# Nanobody mutations against a methyltransferase-like protein

The target was the methylated-DNA-protein-cysteine methyltransferase-like protein from Gammaproteobacteria.

Target sequence: MTATFNDQVYSILSQIPAGSVTSYGEIAKLAGYPSHARQVARVLKNLPKDTKLPWHRVLNSRHHIALPIDSPSGQQQRQRLLDEGAQIVGVRVSFPSSSSRLS

Starting nanobody, numbered sequentially along the chain: QVQLQESGGGLVQAGGSLRLSCTTSGRSFSVLVSSWFRQAPGEEREFVGAIDWRDGSTYYADSVKGRFTISRDNAKNTFYLQMNSLKTEDTAVYYCAALVREPSSNGLLKVYWGQGTQVTVSS

Co-folded model of the target and the binder:
């Protein structure tokens, strides 16, 4: 169970492209365990520091950065999202409706 | 709004085959990951398999590996579950789900679910 859940979370996470975000709850739903948003967050927290998986593209259900804003990981998440074109007001993340095709 | 609809369920004898389809409809969307789940009476919903739309990689639960195959048809926004060598324990309502990007959602990806289709495997 635990290995299968983790593998599904990794697979789903790897598919989230730059310019897009989702939530811990949406990942949990697609991994087959809709009530397991906390467990998704734990899987992401335990990723190696040098991971290439886009953990920074995962927000809470309010579309907020859930990591403490003054933490190293929170600052890294913020910067990576900004580099990918996000607009961030406080902890709330959005992407303008324009796409690369419009620029 | 994006909608998923399963089809192809029915009654089949053990050892038989059945193919389920899941069609995604709506305006202006792209699918990133699609999955099949199933739920038998009195049991929790169980993962069956998934497909990555980017590279076509597939993943399966151990209970169906080697018997079930997932494929896709990008032109029809449809993905399939080919079920072979069916057993009575495969009896369940089968659901499709997808992680979808919609341009109007300001980059937010959402999971959508189908309504379910019944598969009954008789001995």
């Amino acid at each position: 169970m635990t290995a299968t859940f983790n593998d599904q979370v990794y697979s789903i996470l790897s598919q989230i492209p730059a310019g897009s975000v989702t939530s811990y709850g949406e990942i949990a739903k697609l991994a087959g365990y809709p009530s397991h948003a906390r467990q998704v967050a734990r899987v992401l927290k335990n990723l190696p520091k040098d991971t290439k998986l886009p953990w920074h593209r995962v927000l809470n259900s309010r579309h907020h950065i859930a990591l403490p804003i003054d933490s190293p990981s929170g600052q890294q998440q913020r910067q990576r999202l900004l580099d990918e074109g996000a607009q961030i007001v406080g902890v709330r993340v959005s992407f303008p409706s324009s796409s690369s095709r419009l620029s | 709004q994006v909608q998923l609809q399963e089809s192809g369920g029915g009654l089949v004898q053990a050892g038989g085959s059945l193919r389920l389809s899941c069609t995604t409809s709506g305006r202006s969307f792209s699918v990133l990951v699609s999955s099949w789940f199933r739920q038998a009476p009195g049991e929790e919903r169980e993962f069956v398999g998934a497909i990555d739309w980017r590279d076509g990689s597939t993943y399966y639960a151990d209970s169906v590996k080697g018997r079930f195959t997932i494929s896709r048809d990008n032109a029809k926004n449809t993905f399939y579950l080919q079920m072979n060598s069916l057993k009575t324990e495969d009896t369940a309502v089968y659901y499709c789900a997808a992680l979808v990007r919609e341009p109007s959602s300001n980059g937010l990806l959402k999971v959508y679910w189908g309504q379910g289709t019944q598969v009954t495997v008789s001995s």

Every structure and binding outcome described here was computed rather than measured.

## The CDR loops and the surface around target Q15

The first design, L32D+G107D, was predicted to be severely damaging. Binder L32 in CDR1 had rested against target P17, while G107 in CDR3 had formed a backbone hydrogen bond with target V21. The mutant yielded no reliable binding arrangement. Burying either carboxylate could have been costly, but their effects could not be separated.

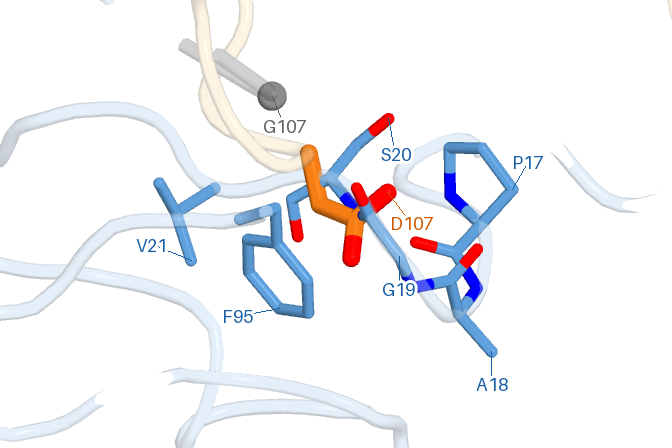
G107D overlaid on the earlier pose near target G19, S20, V21 and F95, with the old side chain gray, the new one orange and target residues blue. Each close-up shows one of several predicted models, with close polar atoms joined by dashes; some don't hold up in repeat predictions, and the text doesn't count them.

Y59Q+L99I lowered predicted affinity. Binder Y59 in CDR2 had only grazed target S11, and L99 in CDR3 had lightly touched target I12, T22 and L30. The mutant could not be placed with confidence, which such faint contacts did little to explain.

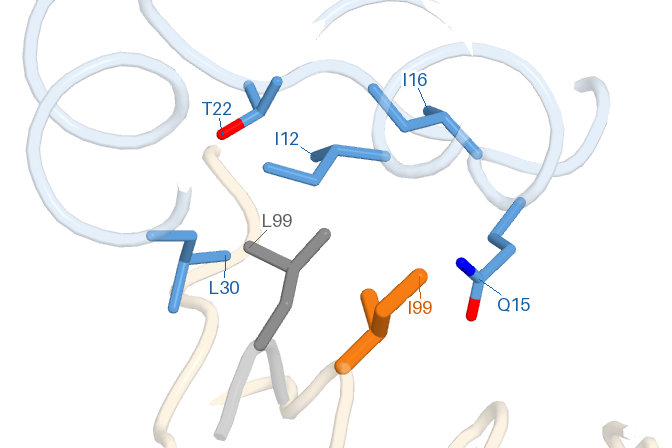
L99I among target I12, Q15, I16, T22 and L30.

D52K was predicted to be highly advantageous and became the parent sequence. In CDR2, the aspartate had contacted target Q15, whereas the longer lysine reached S11 on the same helix as well. Binder Y59 also settled against target Q8, although contacts with target P17, T22 and K29 were lost elsewhere. Removing the negative charge may have mattered more than adding lysine's reach.

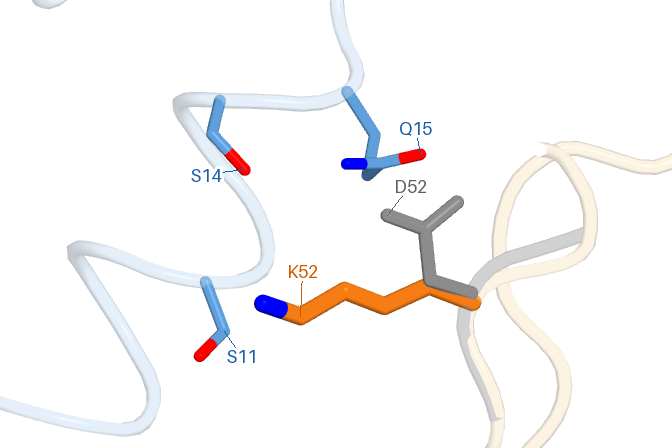
D52K beside target S11, S14 and Q15.

## CDR3 and the surface around target V21 and L30

R101L left predicted affinity about the same and was not kept. Binder R101 had lain against target P17, while leucine merely brushed target S20 and L102. Binder L109 gained a contact with target T22. The arginine therefore appeared dispensable.

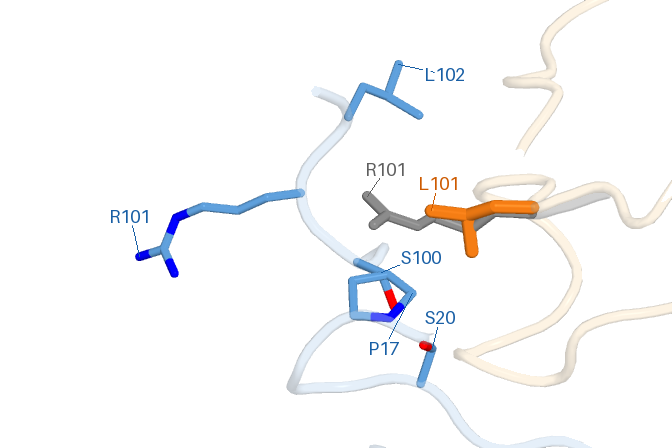
Binder R101L near target P17, S20 and L102.

K110N+V111K was expected to hurt greatly. Binder K110 had scarcely reached target E26, but V111 had made a backbone hydrogen bond to E26 and nestled against it and target L30. No dependable complex emerged. Despite the nearby acid, lysine may have been a poor substitute for a compact nonpolar side chain, though K110N could also have contributed.

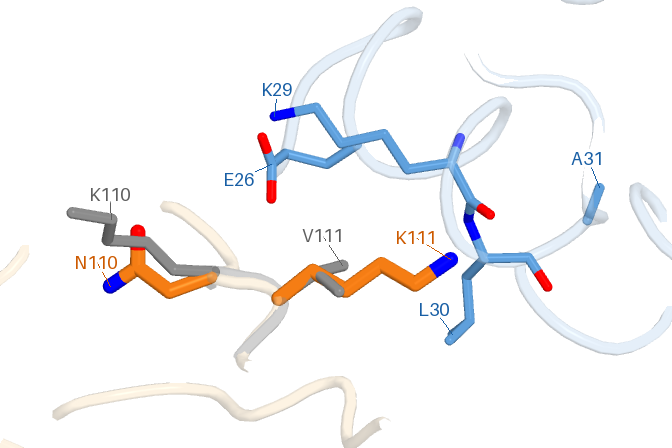
K110N+V111K overlaid on the earlier pose near target E26, K29 and L30.

With G107S, predicted affinity was lower. Serine preserved the backbone bond to target V21, added a hydrogen bond to the backbone of target G19 and touched target F95. Elsewhere, binder L108 gained target T22, but K52 lost target S11. The added contacts brought no net benefit, perhaps because this CDR3 position depended on glycine's small size or backbone freedom.

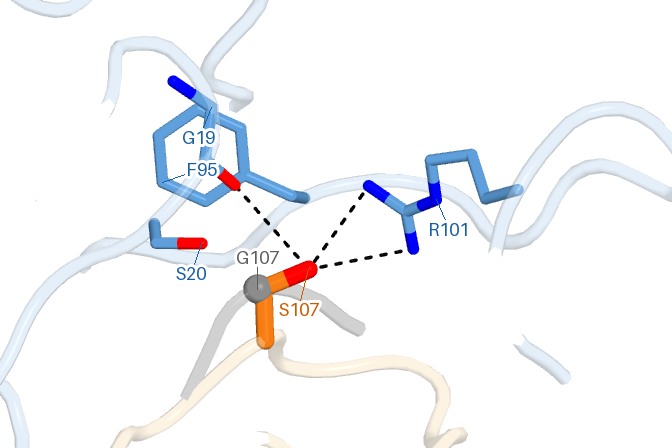
G107S beside target G19, S20 and F95.

S35I+G107I was predicted to be very damaging. Binder S35 in CDR1 had just reached target L30, and G107 had paired with the backbone of target V21. The mutant had no convincing placement. A branched side chain at 107 plausibly obstructed that close approach, although its effect was not isolated.

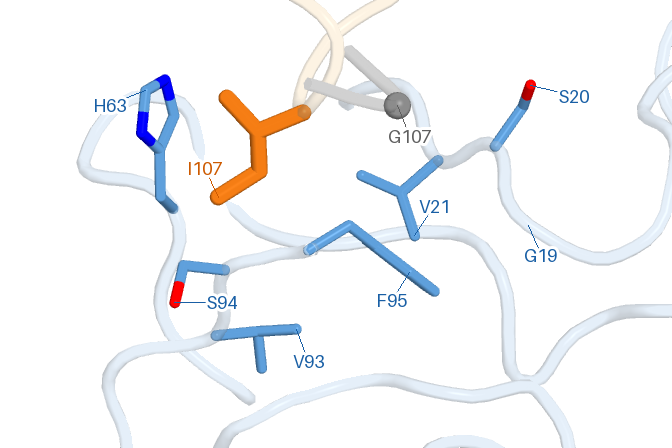
G107I near target G19, V21, H63 and F95.

V33N was expected to hurt. In CDR1, valine had lain against both Q15 and L30 of the target. Asparagine hydrogen bonded to Q15 but lost L30, as did binder framework residue F37. Other contacts rearranged, with binder Y59 leaving target Q8 and bonding to S11. The new polar interactions apparently did not repay the lost hydrophobic packing.

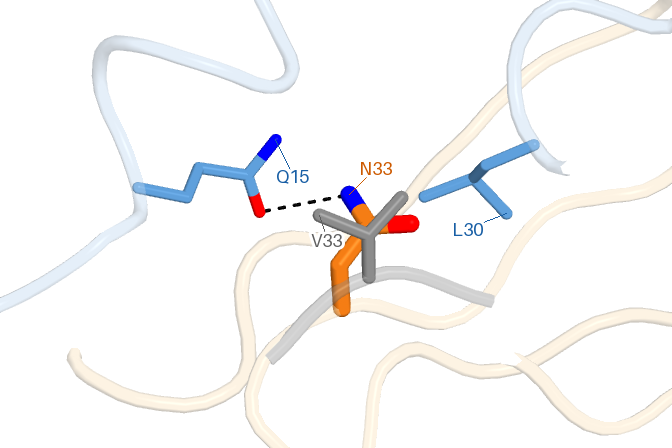
V33N with target Q15 and L30.

Predicted affinity fell sharply with L109H. The CDR3 leucine had fitted against target I16, S20 and V21. Histidine retained the backbone bonds to target V21 and T22 and added another hydrogen bond to V21, but its packing shrank to S20 alone. The polar ring probably covered this partly hydrophobic patch poorly, and gains by neighboring binder residues did not compensate.

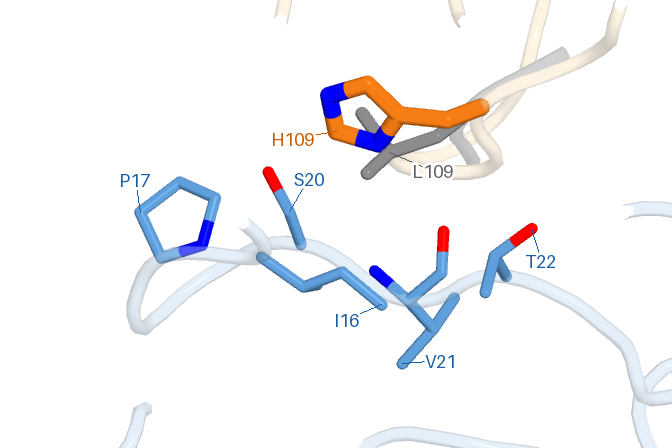
L109H among target I16, S20, V21 and T22.

R101Y+N106S was predicted to be tolerated, with no clear gain, and the parent sequence was retained. Binder Y101 gave up arginine's contact with target P17 and only skimmed S20. At binder position 106, a hydrogen bond to target S97 gave way to a backbone bond with F95, an interaction that needs no particular side chain.

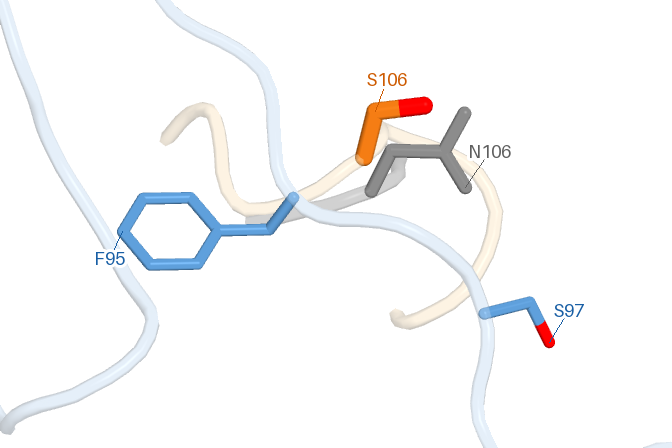
N106S beside target F95 and S97.

For A97F+R101Y, predicted affinity was much lower. Binder A97, at the base of CDR3, had lightly touched target L30, and binder R101 had met target P17. The mutant gave no trustworthy complex. Because R101Y had been tolerated in the preceding design, crowding by the large phenylalanine was the likelier cause.

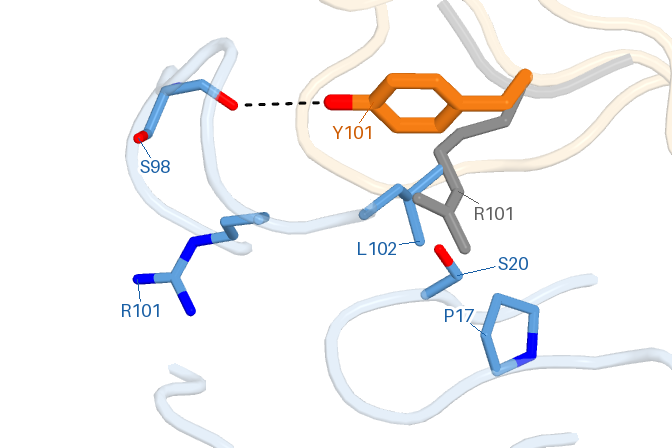
Binder R101Y near target P17, S20 and L102.

## CDR2 and CDR3 along the target helices and adjoining loop

K52Q+V111H was predicted to be strongly damaging. Binder K52 had contacted target S11 and Q15, and V111 had sat against target E26 and L30. The mutant could not be positioned reliably. Both designs with a larger, polar residue at 111 had now fared badly, suggesting a preference for valine, although each carried another mutation.

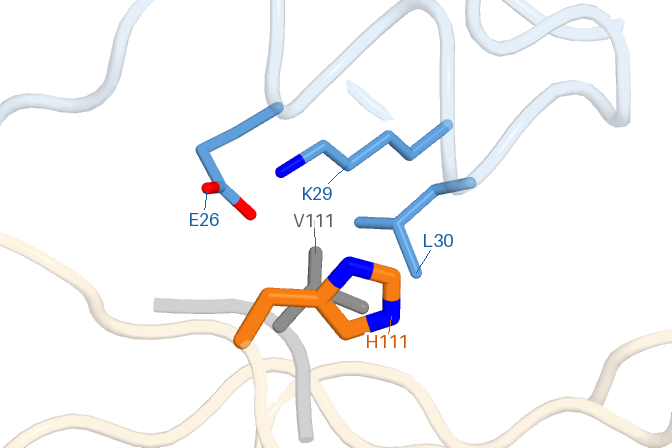
V111H beside target E26, K29 and L30.

L108I+L109Y was expected neither to help nor to hurt, and was not carried forward. Binder I108 still met target H63. Binder Y109 kept the backbone bonds but lay against target P17 and S20, leaving I16 and the packing against V21. The whole nanobody shifted, with its F47 moving from target Q8 to G32 and its L32 reaching target Q15 and I16. This repositioning may have accommodated the larger ring.

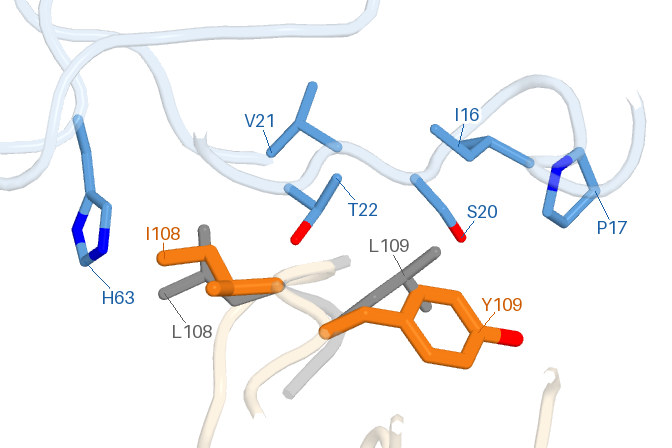
L108I+L109Y near target P17, S20, V21 and H63.

V31T+K52D greatly reduced predicted affinity. Binder position 31 in CDR1 had no stable target contact with either side chain. The restored D52 hydrogen bonded to target Q15, but both it and binder Y59 lost target S11. This mirrored the D52K result and suggested that aspartate suited the site poorly, though an indirect effect of V31T remained possible.

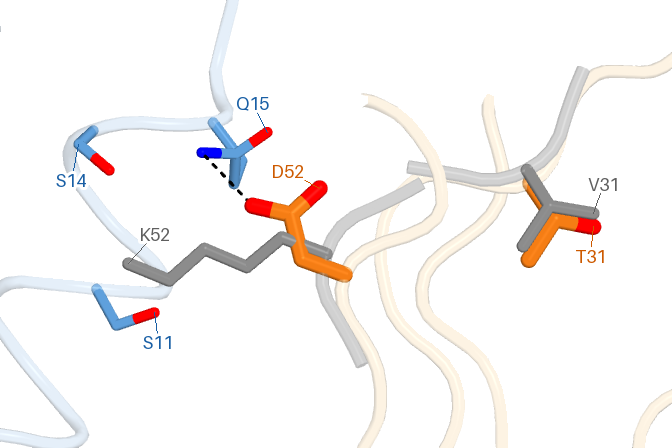
V31T+K52D with target S11, S14 and Q15.

L109I was predicted to be damaging. Isoleucine kept the backbone bonds and the contacts with target I16 and S20, but packed against T22 instead of V21. Binder L99 gained target L30, while K52 lost target S11. Hydrophobicity alone seemed insufficient here, as branching closer to the backbone may have spoiled the fit.

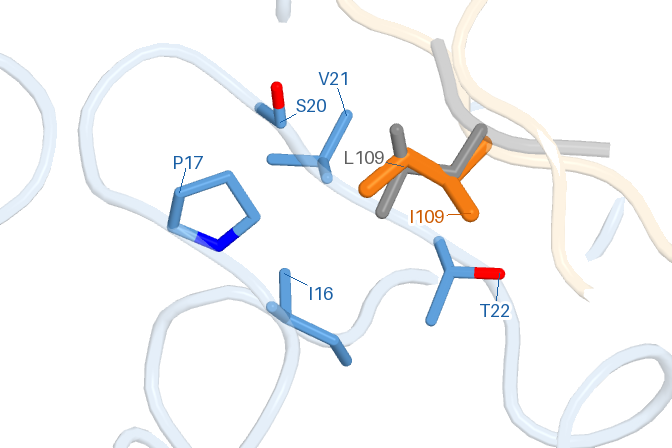
L109I among target I16, S20, V21 and T22.

## The rim around target P17 and the C-terminal segment

S30E+L32Y raised predicted affinity, and both CDR1 mutations joined D52K in the parent sequence. Binder S30 had made no lasting contact, whereas glutamate formed a salt bridge with target R101. Binder L32 had only grazed target Q15 and P17, whereas tyrosine packed against P17. Charge pairing and an aromatic ring against proline were both plausible benefits, but neither was tested alone.

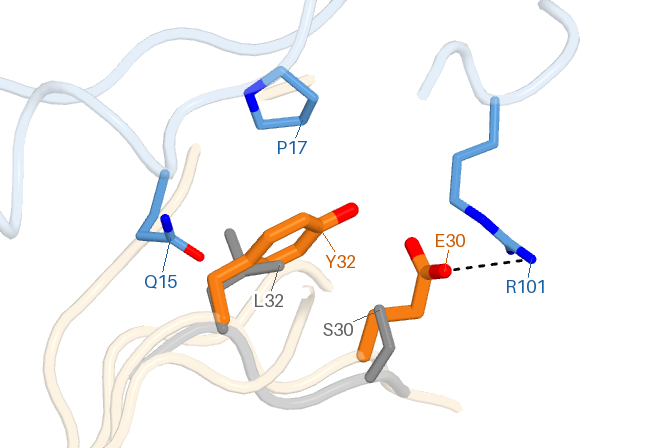
S30E+L32Y with target Q15, P17 and R101.

N106G+K110Y was predicted to be tolerated without improvement and was set aside. Binder G106 lost the backbone bond to target F95, and L108 slipped off target V21, while Y110 made fuller contact with target E26 than lysine had. These changes may have offset one another.

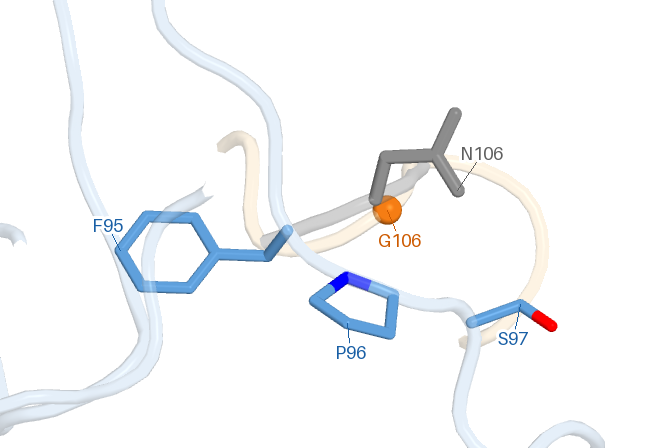
N106G beside target F95, P96 and S97.

Y32P+Y59P was expected to hurt severely. Binder P32 touched target Q15 instead of P17, and P59 retained only a faint contact with target Q8, where tyrosine had covered Q8 and S11. Proline also restricts the backbone and lacks an amide hydrogen, so local distortion may have compounded the loss of the aromatic rings.

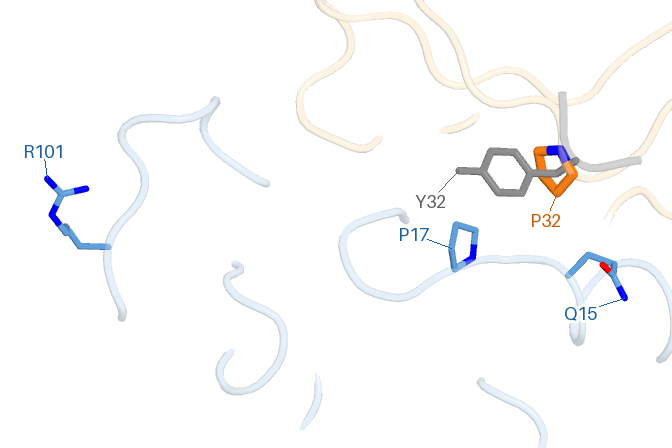
Y32P near target Q15, P17 and R101.

K52G+P103R was predicted to be advantageous and became the parent sequence. Binder G52 hardly touched target Q15, but its neighbors engaged: W53 made a backbone hydrogen bond to Q15, and R54 lay against target Q15 and P17. Binder Y59 lost target S11. In CDR3, P103 had brushed target S97, whereas arginine reached target L102. Glycine may have let CDR2 settle closer, and arginine's long aliphatic stem may have suited the leucine, but their shares of the gain were unresolved.

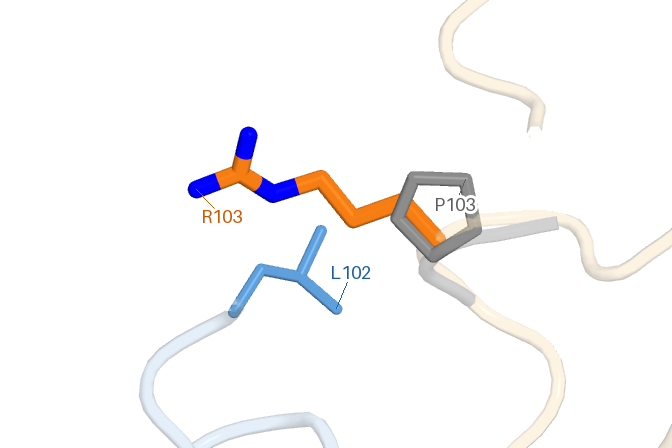
P103R beside target L102.

## The interface as a whole

The best design carried S30E+L32Y+D52G+P103R relative to the start, and its predicted affinity was far higher.

Final sequence: QVQLQESGGGLVQAGGSLRLSCTTSGRSFEVYVSSWFRQAPGEEREFVGAIGWRDGSTYYADSVKGRFTISRDNAKNTFYLQMNSLKTEDTAVYYCAALVRERSSNGLLKVYWGQGTQVTVSS

Its interface was modelled with confidence. The salt bridge from binder E30 was no longer among the contacts, and binder R54 lay near target R57, a possible source of repulsion.

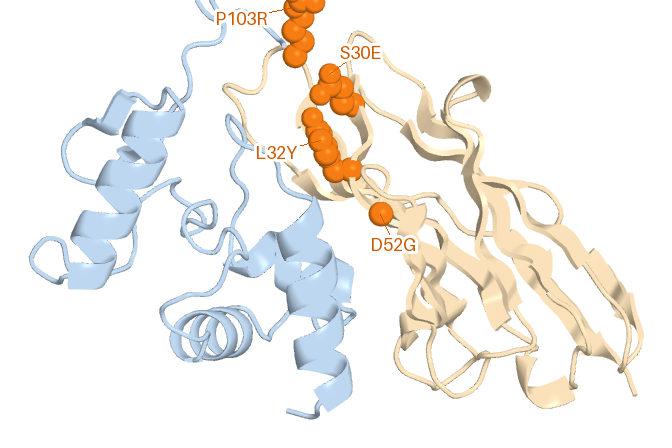
The final complex, with the target pale blue, the binder pale orange and side chains that differ from the start as orange spheres.

The predictions favored a binder whose CDR3 backbone bonded to target F95, V21, T22 and E26 through positions 106, 107, 109 and 111. Within that stretch they preferred glycine at 107, leucine at 109 (or tyrosine alongside L108I) and probably a compact nonpolar residue at 111. Hydrophobic binder V33 and F37 covered target L30, aromatic Y32 met target P17, and F47 and Y59 lay against target Q8. Around target Q15, binder position 52 did well as lysine, and better as glycine paired with R103, with binder residues 53 to 55 supplying the hydrogen bonds.

Binder positions 101, 106 and 110 appeared more forgiving. The predictions disfavored aspartate at 52, asparagine at 33, histidine or isoleucine at 109 and every replacement tried at 107. Less directly, they argued against bulk at 97 and prolines at 32 and 59. Extra hydrogen bonds were not expected to help when they came at the cost of nonpolar packing or a close backbone fit.